A phenylalanine on a helix is the landmark of this site on an HTH marR-type domain-containing protein. Alanines and leucines join it in a hydrophobic patch, and the site also takes in an acidic loop and strands bearing arginines and a tryptophan.

Target sequence: MSHPRKNLDTLIHSPVRFSLMAALQNLEDVDFRFLAELLEVSDSTLSQSLTALSDAGLITIRKEPAGRRVRTWVGLTTEGKDAFARHLATLRAILDAGQETTPSAEPPERTTP

Starting binder, a 119-residue nanobody: QVQLVETGGGLVQPGGSLRLSCAASGFTFSKPAMGWARQVPGKGLEWVSRIINNGWALYQDSVKGRFTISRDNAKSTVYLQMNSLKPEDTAVYYCAKLSKRMGGGLDLWGQGTQVTVSS

Predicted complex (target, then binder):
């Protein structure tokens, strides 16, 4: 059997990029400044993470005028939502494989039906 | 109709605690970000705290470590636990529903609840 860790999305599986994808769930657009404050990361770290995710098609980056400034807005693509869901499922599979003492169609529990 | 109703304000001595509650109705509570803003006498409206649907929170620097925002999606309620209150915290506190565009502004806010911190 192939170990479930082999299905981890290596782009998503980093402290900042994972947290960034988690923050973007259920939000339409999120402002760059808000993300930087929420995630407690520098602008350069956030920008590098956004570029990596955008290049992979997982997020959108839009720049809009806001008076004399330009605001940067970030949102998940459909592909980004799906990739994050698969990554979470893979993390669950790793946990379940580590807890099993006998092969089962169900997660390990205190009782066996 | 869409409503946000704040409760739990009152008069408290410095160093005291209050818990504000905000009951929401008329919209799907579990999706939007929620927050608390306050109107300090003689000043403009300022953000106190914001919380996204997964429970992650932001705080104004002056309240970090003293205030805690939380949400109970089953009860459609957001809370602000305020500890170690100072006279500077005296304000009308408003519950707010944020737009999906974080940083784009408020969609809805309540009528407010008065908090007064005085010896």
């Amino acid at each position: 059997m192939s170990h479930p860790r082999k299905n981890l999305d290596t782009l998503i599986h980093s402290p900042v990029r994972f947290s960034l994808m988690a923050a973007l769930q259920n939000l339409e657009d999120v402002d760059f400044r808000f993300l930087a404050e929420l995630l407690e990361v520098s602008d350069s770290t956030l920008s590098q993470s956004l570029t990596a995710l955008s290049d992979a098609g997982l997020i959108t980056i839009r720049k809009e005028p806001a008076g004399r400034r330009v605001r940067t807005w970030v949102g998940l693509t459909t592909e980004g939502k799906d990739a994050f869901a698969r990554h979470l499922a893979t993390l669950r599979a790793i946990l379940d494989a580590g807890q099993e003492t006998t092969p089962s169609a169900e997660p390990p529990e205190r009782t066996t039906p | 109709q869409v409503q946000l109703v704040e409760t739990g304000g009152g008069l408290v001595q410095p160093g005291g605690s209050l818990r504000l509650s905000c009951a929401a109705s008329g919209f799907t509570f579990s999706k939007p970000a929620m927050g608390w803003a306050r109107q300090v006498p003689g000043k403009g409206l300022e953000w106190v705290s914001r919380i996204i649907n997964n429970g992650w929170a932001l705080y104004q620097d002056s309240v970090k470590g003293r205030f805690t925002i939380s949400r109970d999606n089953a009860k459609s309620t957001v809370y602000l636990q305020m500890n170690s209150l100072k006279p500077e915290d005296t304000a009308v506190y408003y519950c707010a529903k944020l737009s999906k565009r974080m940083g784009g502004g408020l969609d809805l806010w309540g009528q407010g609840t008065q908090v007064t911190v005085s010896s």

All structures and binding effects described here are computed, and none is measured. Residues are numbered sequentially along each chain, without an antibody numbering scheme.

At the start, the binder's CDR2 loop covers the patch around target Phe34, while CDR3 reaches target Asp29, Glu64 and Trp73. Each variant adds mutations to the template, meaning the best binder so far.

## Variant 1: P32A and G104S

With P32A and G104S, the binder's predicted hold on the target is far tighter. Binder position 32 makes no lasting contact as proline or alanine, and position 104 only grazes target Trp73 before and after. Elsewhere, binder Lys100 gains a backbone hydrogen bond with target Asp29. Replacing proline and glycine changes backbone freedom, so the loops may settle differently, but neither mutation can be credited alone. This variant becomes the template.

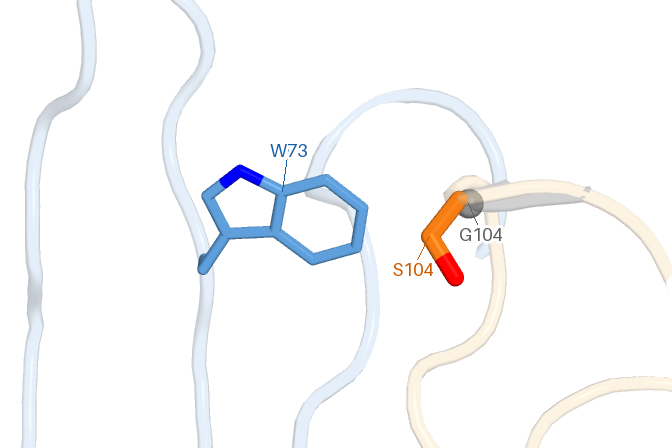
G104S beside target Trp73, with the old side chain in gray, the new in orange and the target in blue. Each close-up shows one of several predicted models, with close polar atoms joined by dashes; the text follows the consensus of the predictions, so the two can differ.

## Variant 2: R50K and I52M

Consider R50K and I52M: relative to the template, predicted affinity is lowered. Binder Arg50 rests against target Phe34, which lysine scarcely reaches. Methionine at 52 trades isoleucine's contacts with target Leu27 and Phe34 for Leu38. Binder Trp56 also loses target Leu39, and binder Lys100 its bond to Asp29. Poorer coverage of the phenylalanine is a plausible cause.

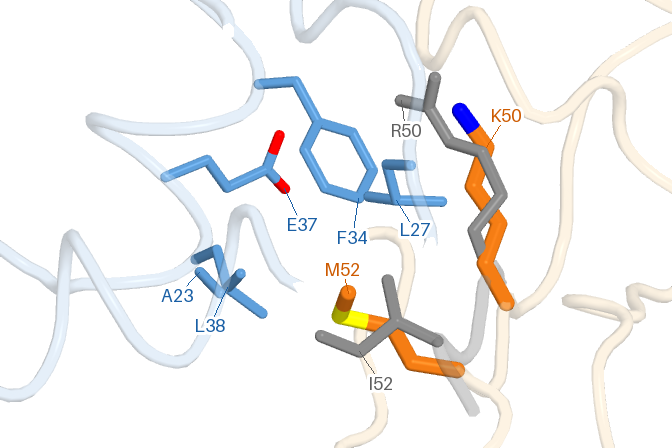
I52M and R50K among target Ala23, Leu27, Phe34, Glu37 and Leu38.

## Variant 3: N53Y and R101K

The takeaway for N53Y and R101K is that modelled binding deteriorates sharply. In the template, binder Asn53 lies against target Asn26, while binder Arg101 forms salt bridges with target Asp29 and Glu64 and leans on Trp73. The variant cannot be placed reliably. Lysine keeps the charge but lacks arginine's broad, flat end, which may matter, as may tyrosine's bulk.

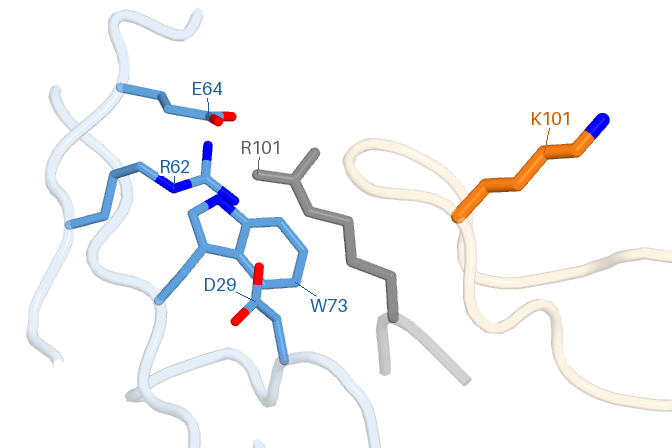
R101K laid onto the template's pose, with target Asp29, Arg62, Glu64 and Trp73.

## Variant 4: I52V and R101S

Binding after I52V and R101S is predicted to be much weaker, and no dependable arrangement of the complex emerges. Valine offers one carbon fewer to target Leu27 and Phe34, and serine cannot reproduce the salt bridges of binder Arg101. Either loss could be responsible.

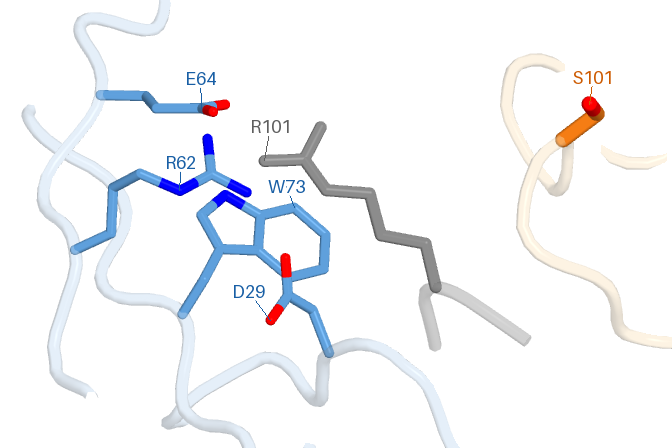
R101S laid onto the template's pose, with target Asp29, Arg62, Glu64 and Trp73.

## Variant 5: K31L and I52V

The computed consequence of K31L and I52V is greatly weakened binding. The variant's position on the target is uncertain. Because binder Lys31 only brushes target Asn26 in the template, suspicion falls on trimming binder Ile52 within the hydrophobic patch, although that mutation is not tested alone.

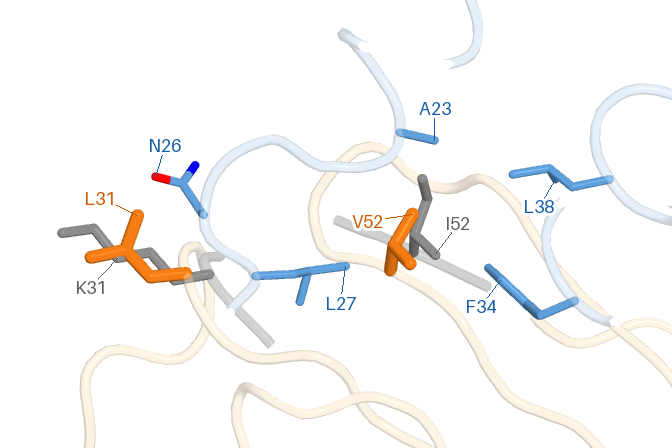
I52V and K31L with target Ala23, Asn26, Leu27, Phe34 and Leu38.

## Variant 6: L58Y and K100Y

With L58Y and K100Y, the expected hold is far looser, and the complex has no well-defined geometry. Binder Leu58 fits against target Phe34, Glu37 and Leu38, where a tyrosine ring may be too large. Binder Lys100 bonds through its backbone to target Glu28 and Asp29, and replacing it removes a positive charge beside that acidic loop.

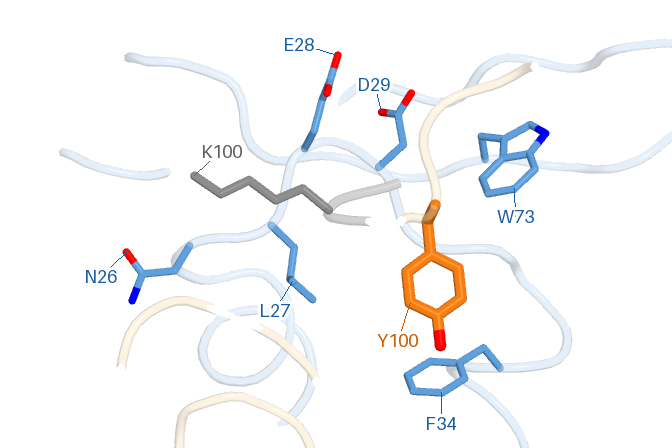
K100Y laid onto the template's pose, with target Asn26, Leu27, Glu28, Asp29, Phe34 and Trp73.

## Variant 7: R50N and A57D

Consider R50N and A57D: computed affinity falls far below the template's. With no trustworthy placement, the explanation must come from the old contacts. Asparagine may be too short to cover target Phe34 as arginine does. Aspartate replaces an alanine that skims target Leu38, bringing a possibly unwelcome negative charge toward the helix that carries Glu37.

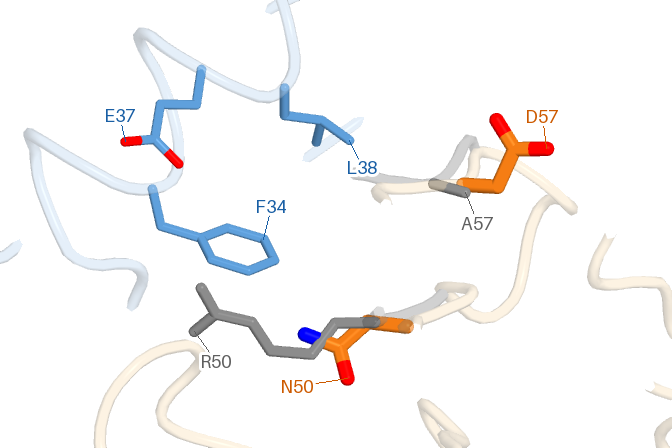
R50N and A57D near target Phe34, Glu37 and Leu38.

## Variant 8: R50W and R101H

For R50W and R101H, predicted binding deteriorates severely. Tryptophan at 50 still meets target Phe34, but histidine at 101 keeps none of arginine's contacts with target Asp29, Glu64 and Trp73. The binder shifts, its Lys100 and Met102 lose their backbone bonds to target Asp29, and Met102 leaves target Leu27. This suggests that a shorter, mostly neutral histidine cannot anchor CDR3, though the bulky tryptophan could also drive the shift.

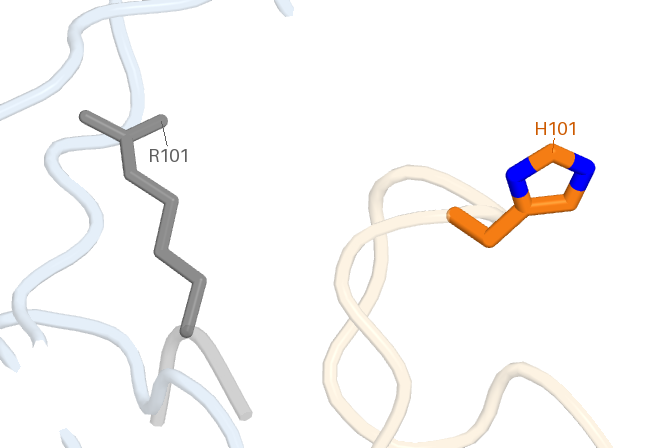
R101H with the old binder laid onto the new pose, where no target residue is near enough to draw.

## Variant 9: N53T and R101K

Binding after N53T and R101K is expected to be much weaker, with no reliable model of the complex. Threonine, far smaller than the tyrosine of variant 3, replaces the asparagine beside target Asn26, so bulk alone cannot explain both results. Both variants lose binder Asn53 and Arg101 together, leaving their contributions unresolved.

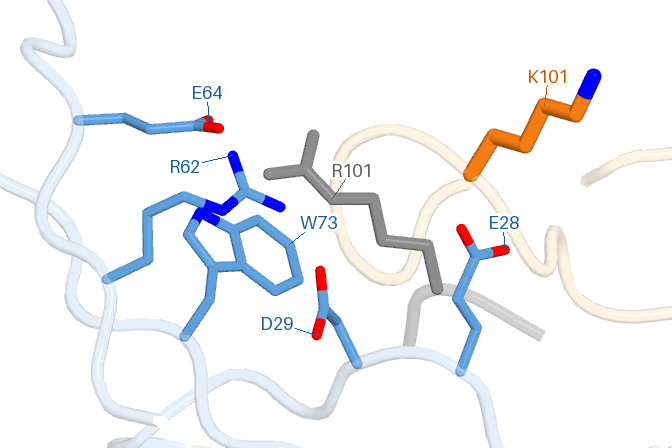
R101K laid onto the template's pose, with target Glu28, Asp29, Arg62, Glu64 and Trp73.

## Variant 10: A33L and L58A

The predicted consequence of A33L and L58A is strengthened binding. Leucine at 33 just reaches target Leu27, where alanine has no stable contact, and alanine at 58 retains target Phe34, Glu37 and Leu38. Binder Arg50 gains salt bridges with target Asp31 and Glu37, perhaps because it has more room. These gains appear to outweigh binder Trp56 losing target Ser19 and Leu39, and binder Arg101 losing target Glu64. This variant becomes the template.

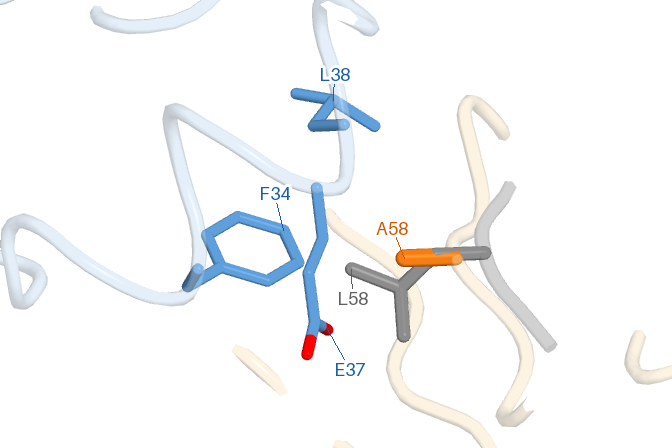
L58A against target Phe34, Glu37 and Leu38.

## Variant 11: A58V and K100P

With A58V and K100P, the modelled hold is tighter. Valine adds hydrophobic surface against target Phe34, Glu37 and Leu38. Binder Lys100 by now only grazes target Asp29, whereas proline nestles against Asp29 and Trp73 and makes a backbone hydrogen bond to target Arg62. Binder Asn53 also gains target Leu27, and binder Asp107 forms a salt bridge with target Arg71. Proline may stiffen CDR3 in a suitable shape, though valine could share the credit. Both mutations enter the template.

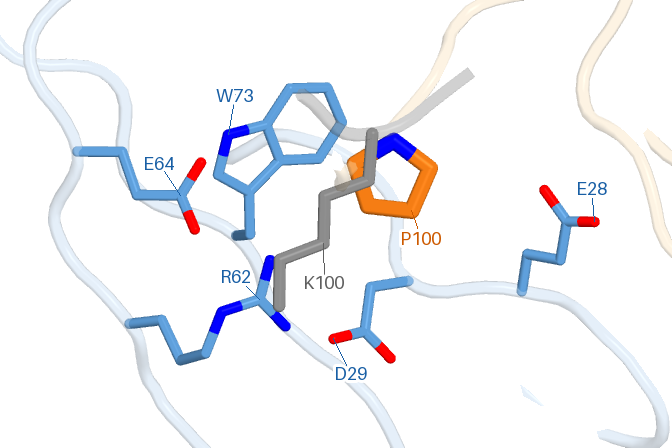
K100P among target Glu28, Asp29, Arg62, Glu64 and Trp73.

## Variant 12: A57V and S104G

Consider A57V and S104G: predicted affinity is greatly lowered. Binder position 57 still skims target Leu38, while the light contact of position 104 with target Pro65, Ala66 and Gly67 shrinks to Pro65. These differences do not explain so large a drop. Together with variant 1, the result hints that glycine at 104 leaves CDR3 too flexible.

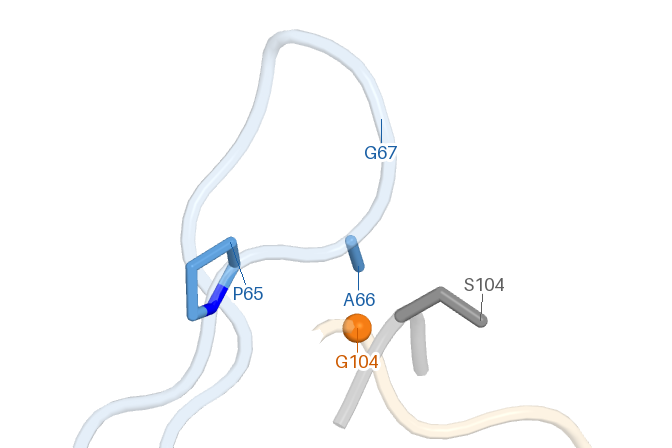
S104G beside target Pro65, Ala66 and Gly67.

## Variant 13: G103P and S104N

The takeaway for G103P and S104N is that computed binding holds roughly steady. Proline gives up glycine's faint contact with target Glu64 and Pro65, and asparagine brushes target Pro65 and Ala66 much as serine does. These marginal contacts seem to tolerate some change. The template stays as it is.

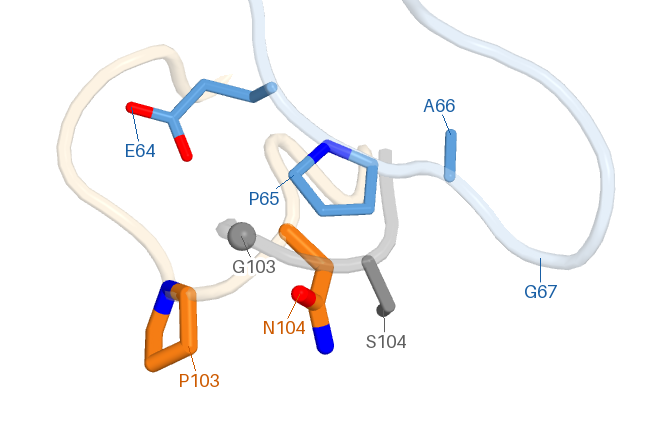
S104N and G103P beside target Glu64, Pro65, Ala66 and Gly67.

## Variant 14: R50K and V58K

Binding after R50K and V58K is modelled as far weaker, and the binder finds no convincing position. In the template, its Arg50 both covers target Phe34 and pairs with Glu37, a double role that lysine may fill poorly. The second lysine puts a charge where valine meets the hydrophobic target residues Phe34 and Leu38, which is probably costly too.

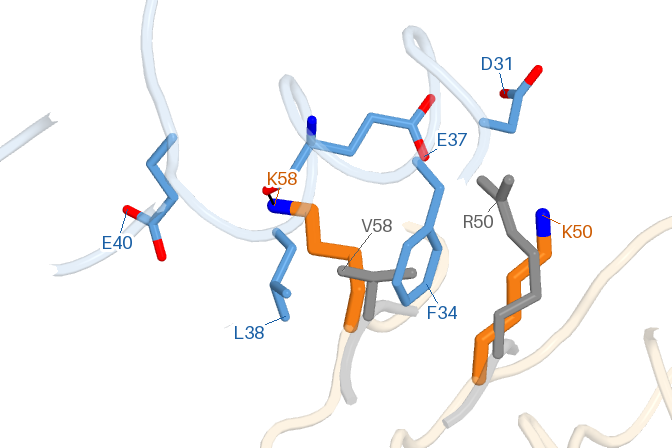
V58K and R50K with target Asp31, Phe34, Glu37, Leu38 and Glu40.

## Variant 15: T28Y and G103A

The expected consequence of T28Y and G103A is weakened binding. Tyrosine loses threonine's slight contact with target Glu28, and binder position 103 now grazes target Pro65 and Ala66 instead of Glu64 and Pro65. Target Arg71 gains a hydrogen bond to the backbone of binder Ser104 but loses its salt bridge with binder Asp107, possibly a poor exchange.

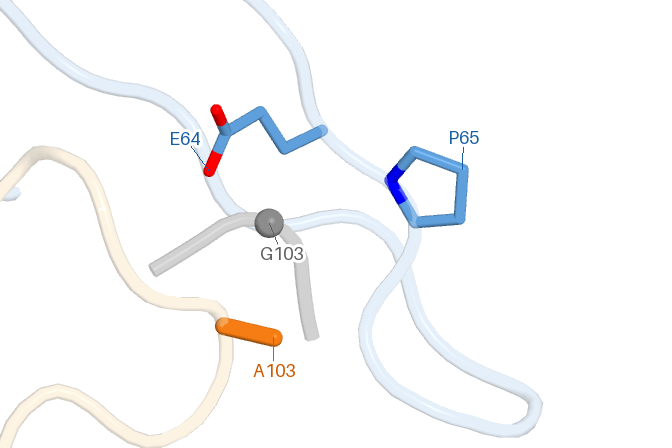
G103A near target Glu64 and Pro65.

## Variant 16: K31L and S104M

With K31L and S104M, the predicted hold is looser. Leucine keeps lysine's backbone bond to target Glu28 and adds packing against Asn26 and Glu28. Methionine extends serine's light contacts to target Glu64. The contacts do not account for the decline, although both mutations put hydrophobic groups beside acidic residues, and one removes a complementary charge.

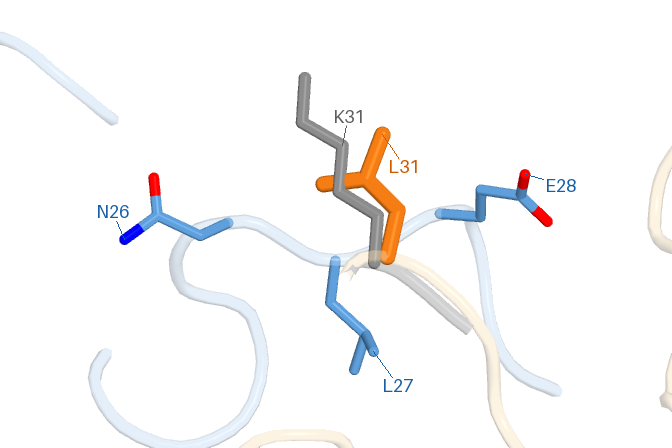
K31L beside target Asn26, Leu27 and Glu28.

## Variant 17: K31E and V58S

Consider K31E and V58S: modelled affinity drops steeply, and the binder's placement becomes uncertain. Binder position 31 bonds to the backbone of target Glu28 in the template, so a glutamate there may be repelled. Serine at 58 brings a hydroxyl to the patch around target Phe34. Since alanine is accepted there, polarity is a likelier problem than small size.

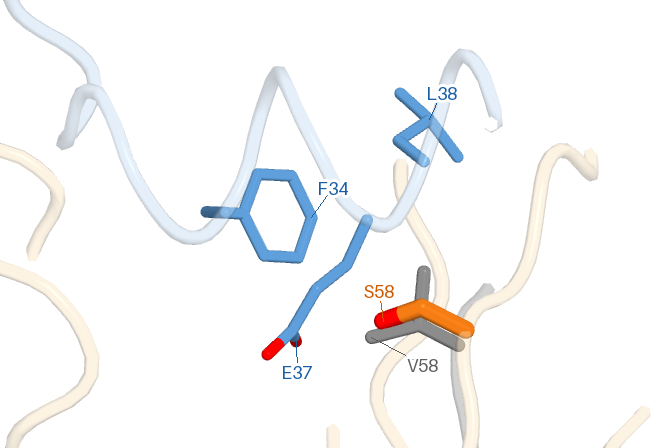
V58S with target Phe34, Glu37 and Leu38.

## Variant 18: G105P and D107G

For G105P and D107G, computed binding deteriorates sharply. The backbone bonds from binder Gly105 to target Pro65 and Arg71 disappear, as does the salt bridge from binder Asp107 to Arg71. This fits the chemistry, since proline lacks an amide hydrogen and glycine has no charge. The binder shifts, and despite new packing by its Trp56 and Pro100, its Lys31 loses the bond to target Glu28 and its Leu33 leaves target Val30 and Phe34.

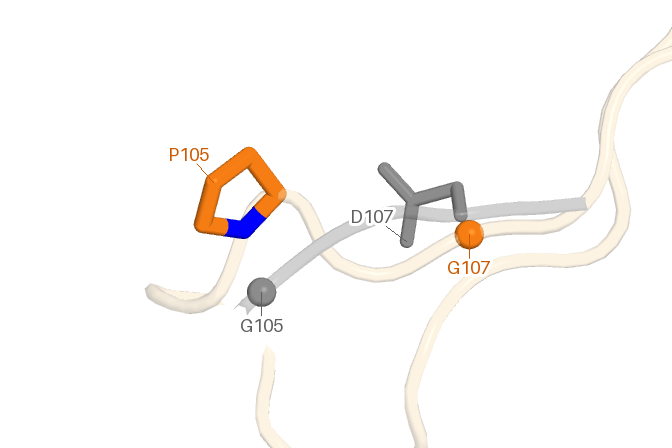
G105P and D107G with the old binder laid onto the new pose, where no target residue is near enough to draw.

## What the target wants

The best design is variant 11, predicted to bind far better than the start. It carries P32A, A33L, L58V, K100P and G104S.

Final sequence: QVQLVETGGGLVQPGGSLRLSCAASGFTFSKALMGWARQVPGKGLEWVSRIINNGWAVYQDSVKGRFTISRDNAKSTVYLQMNSLKPEDTAVYYCAKLSPRMGSGLDLWGQGTQVTVSS

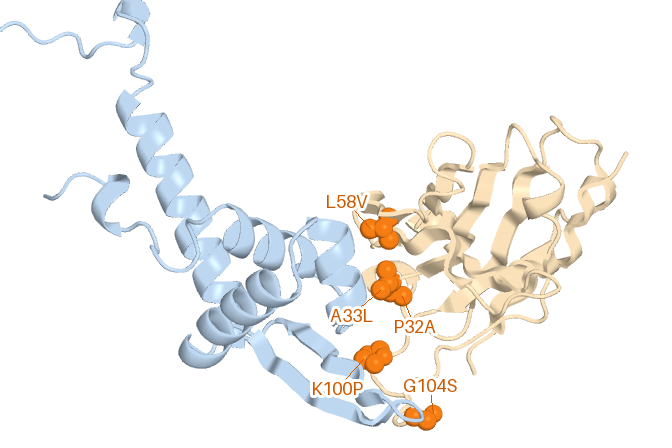
The final complex, with the target pale blue, the binder pale orange and side chains that differ from the start as orange spheres.

The predictions favor a close hydrophobic fit over target Phe34 and its neighbors, supplied by binder Leu33, Ile52, Trp56 and a compact residue such as Val58. Binder Arg50 completes the cover and pairs with target Glu37, while binder Asn53 hydrogen-bonds to the backbone of target Gln25 and Asn26.

Along the acidic loop, they favor positive charge and backbone pairing: binder Lys97 forms a salt bridge with target Glu28, and binder Lys31 bonds to its backbone. Toward the strands, they favor binder Pro100 against target Asp29 and Trp73, with binder Gly105 and Asp107 holding target Arg71, and a small polar residue at 104. Binder Arg101 is not among the final design's main contacts, but every earlier variant that replaces it fares much worse.

Because the mutations come in pairs, the cautions are inferences. In the binder, the predictions argue against replacing Arg50 or Ile52, putting bulky or polar groups at 58, enlarging Ala57, removing the positive charge at 31, restoring glycine at 104, or giving up the contacts with target Arg71.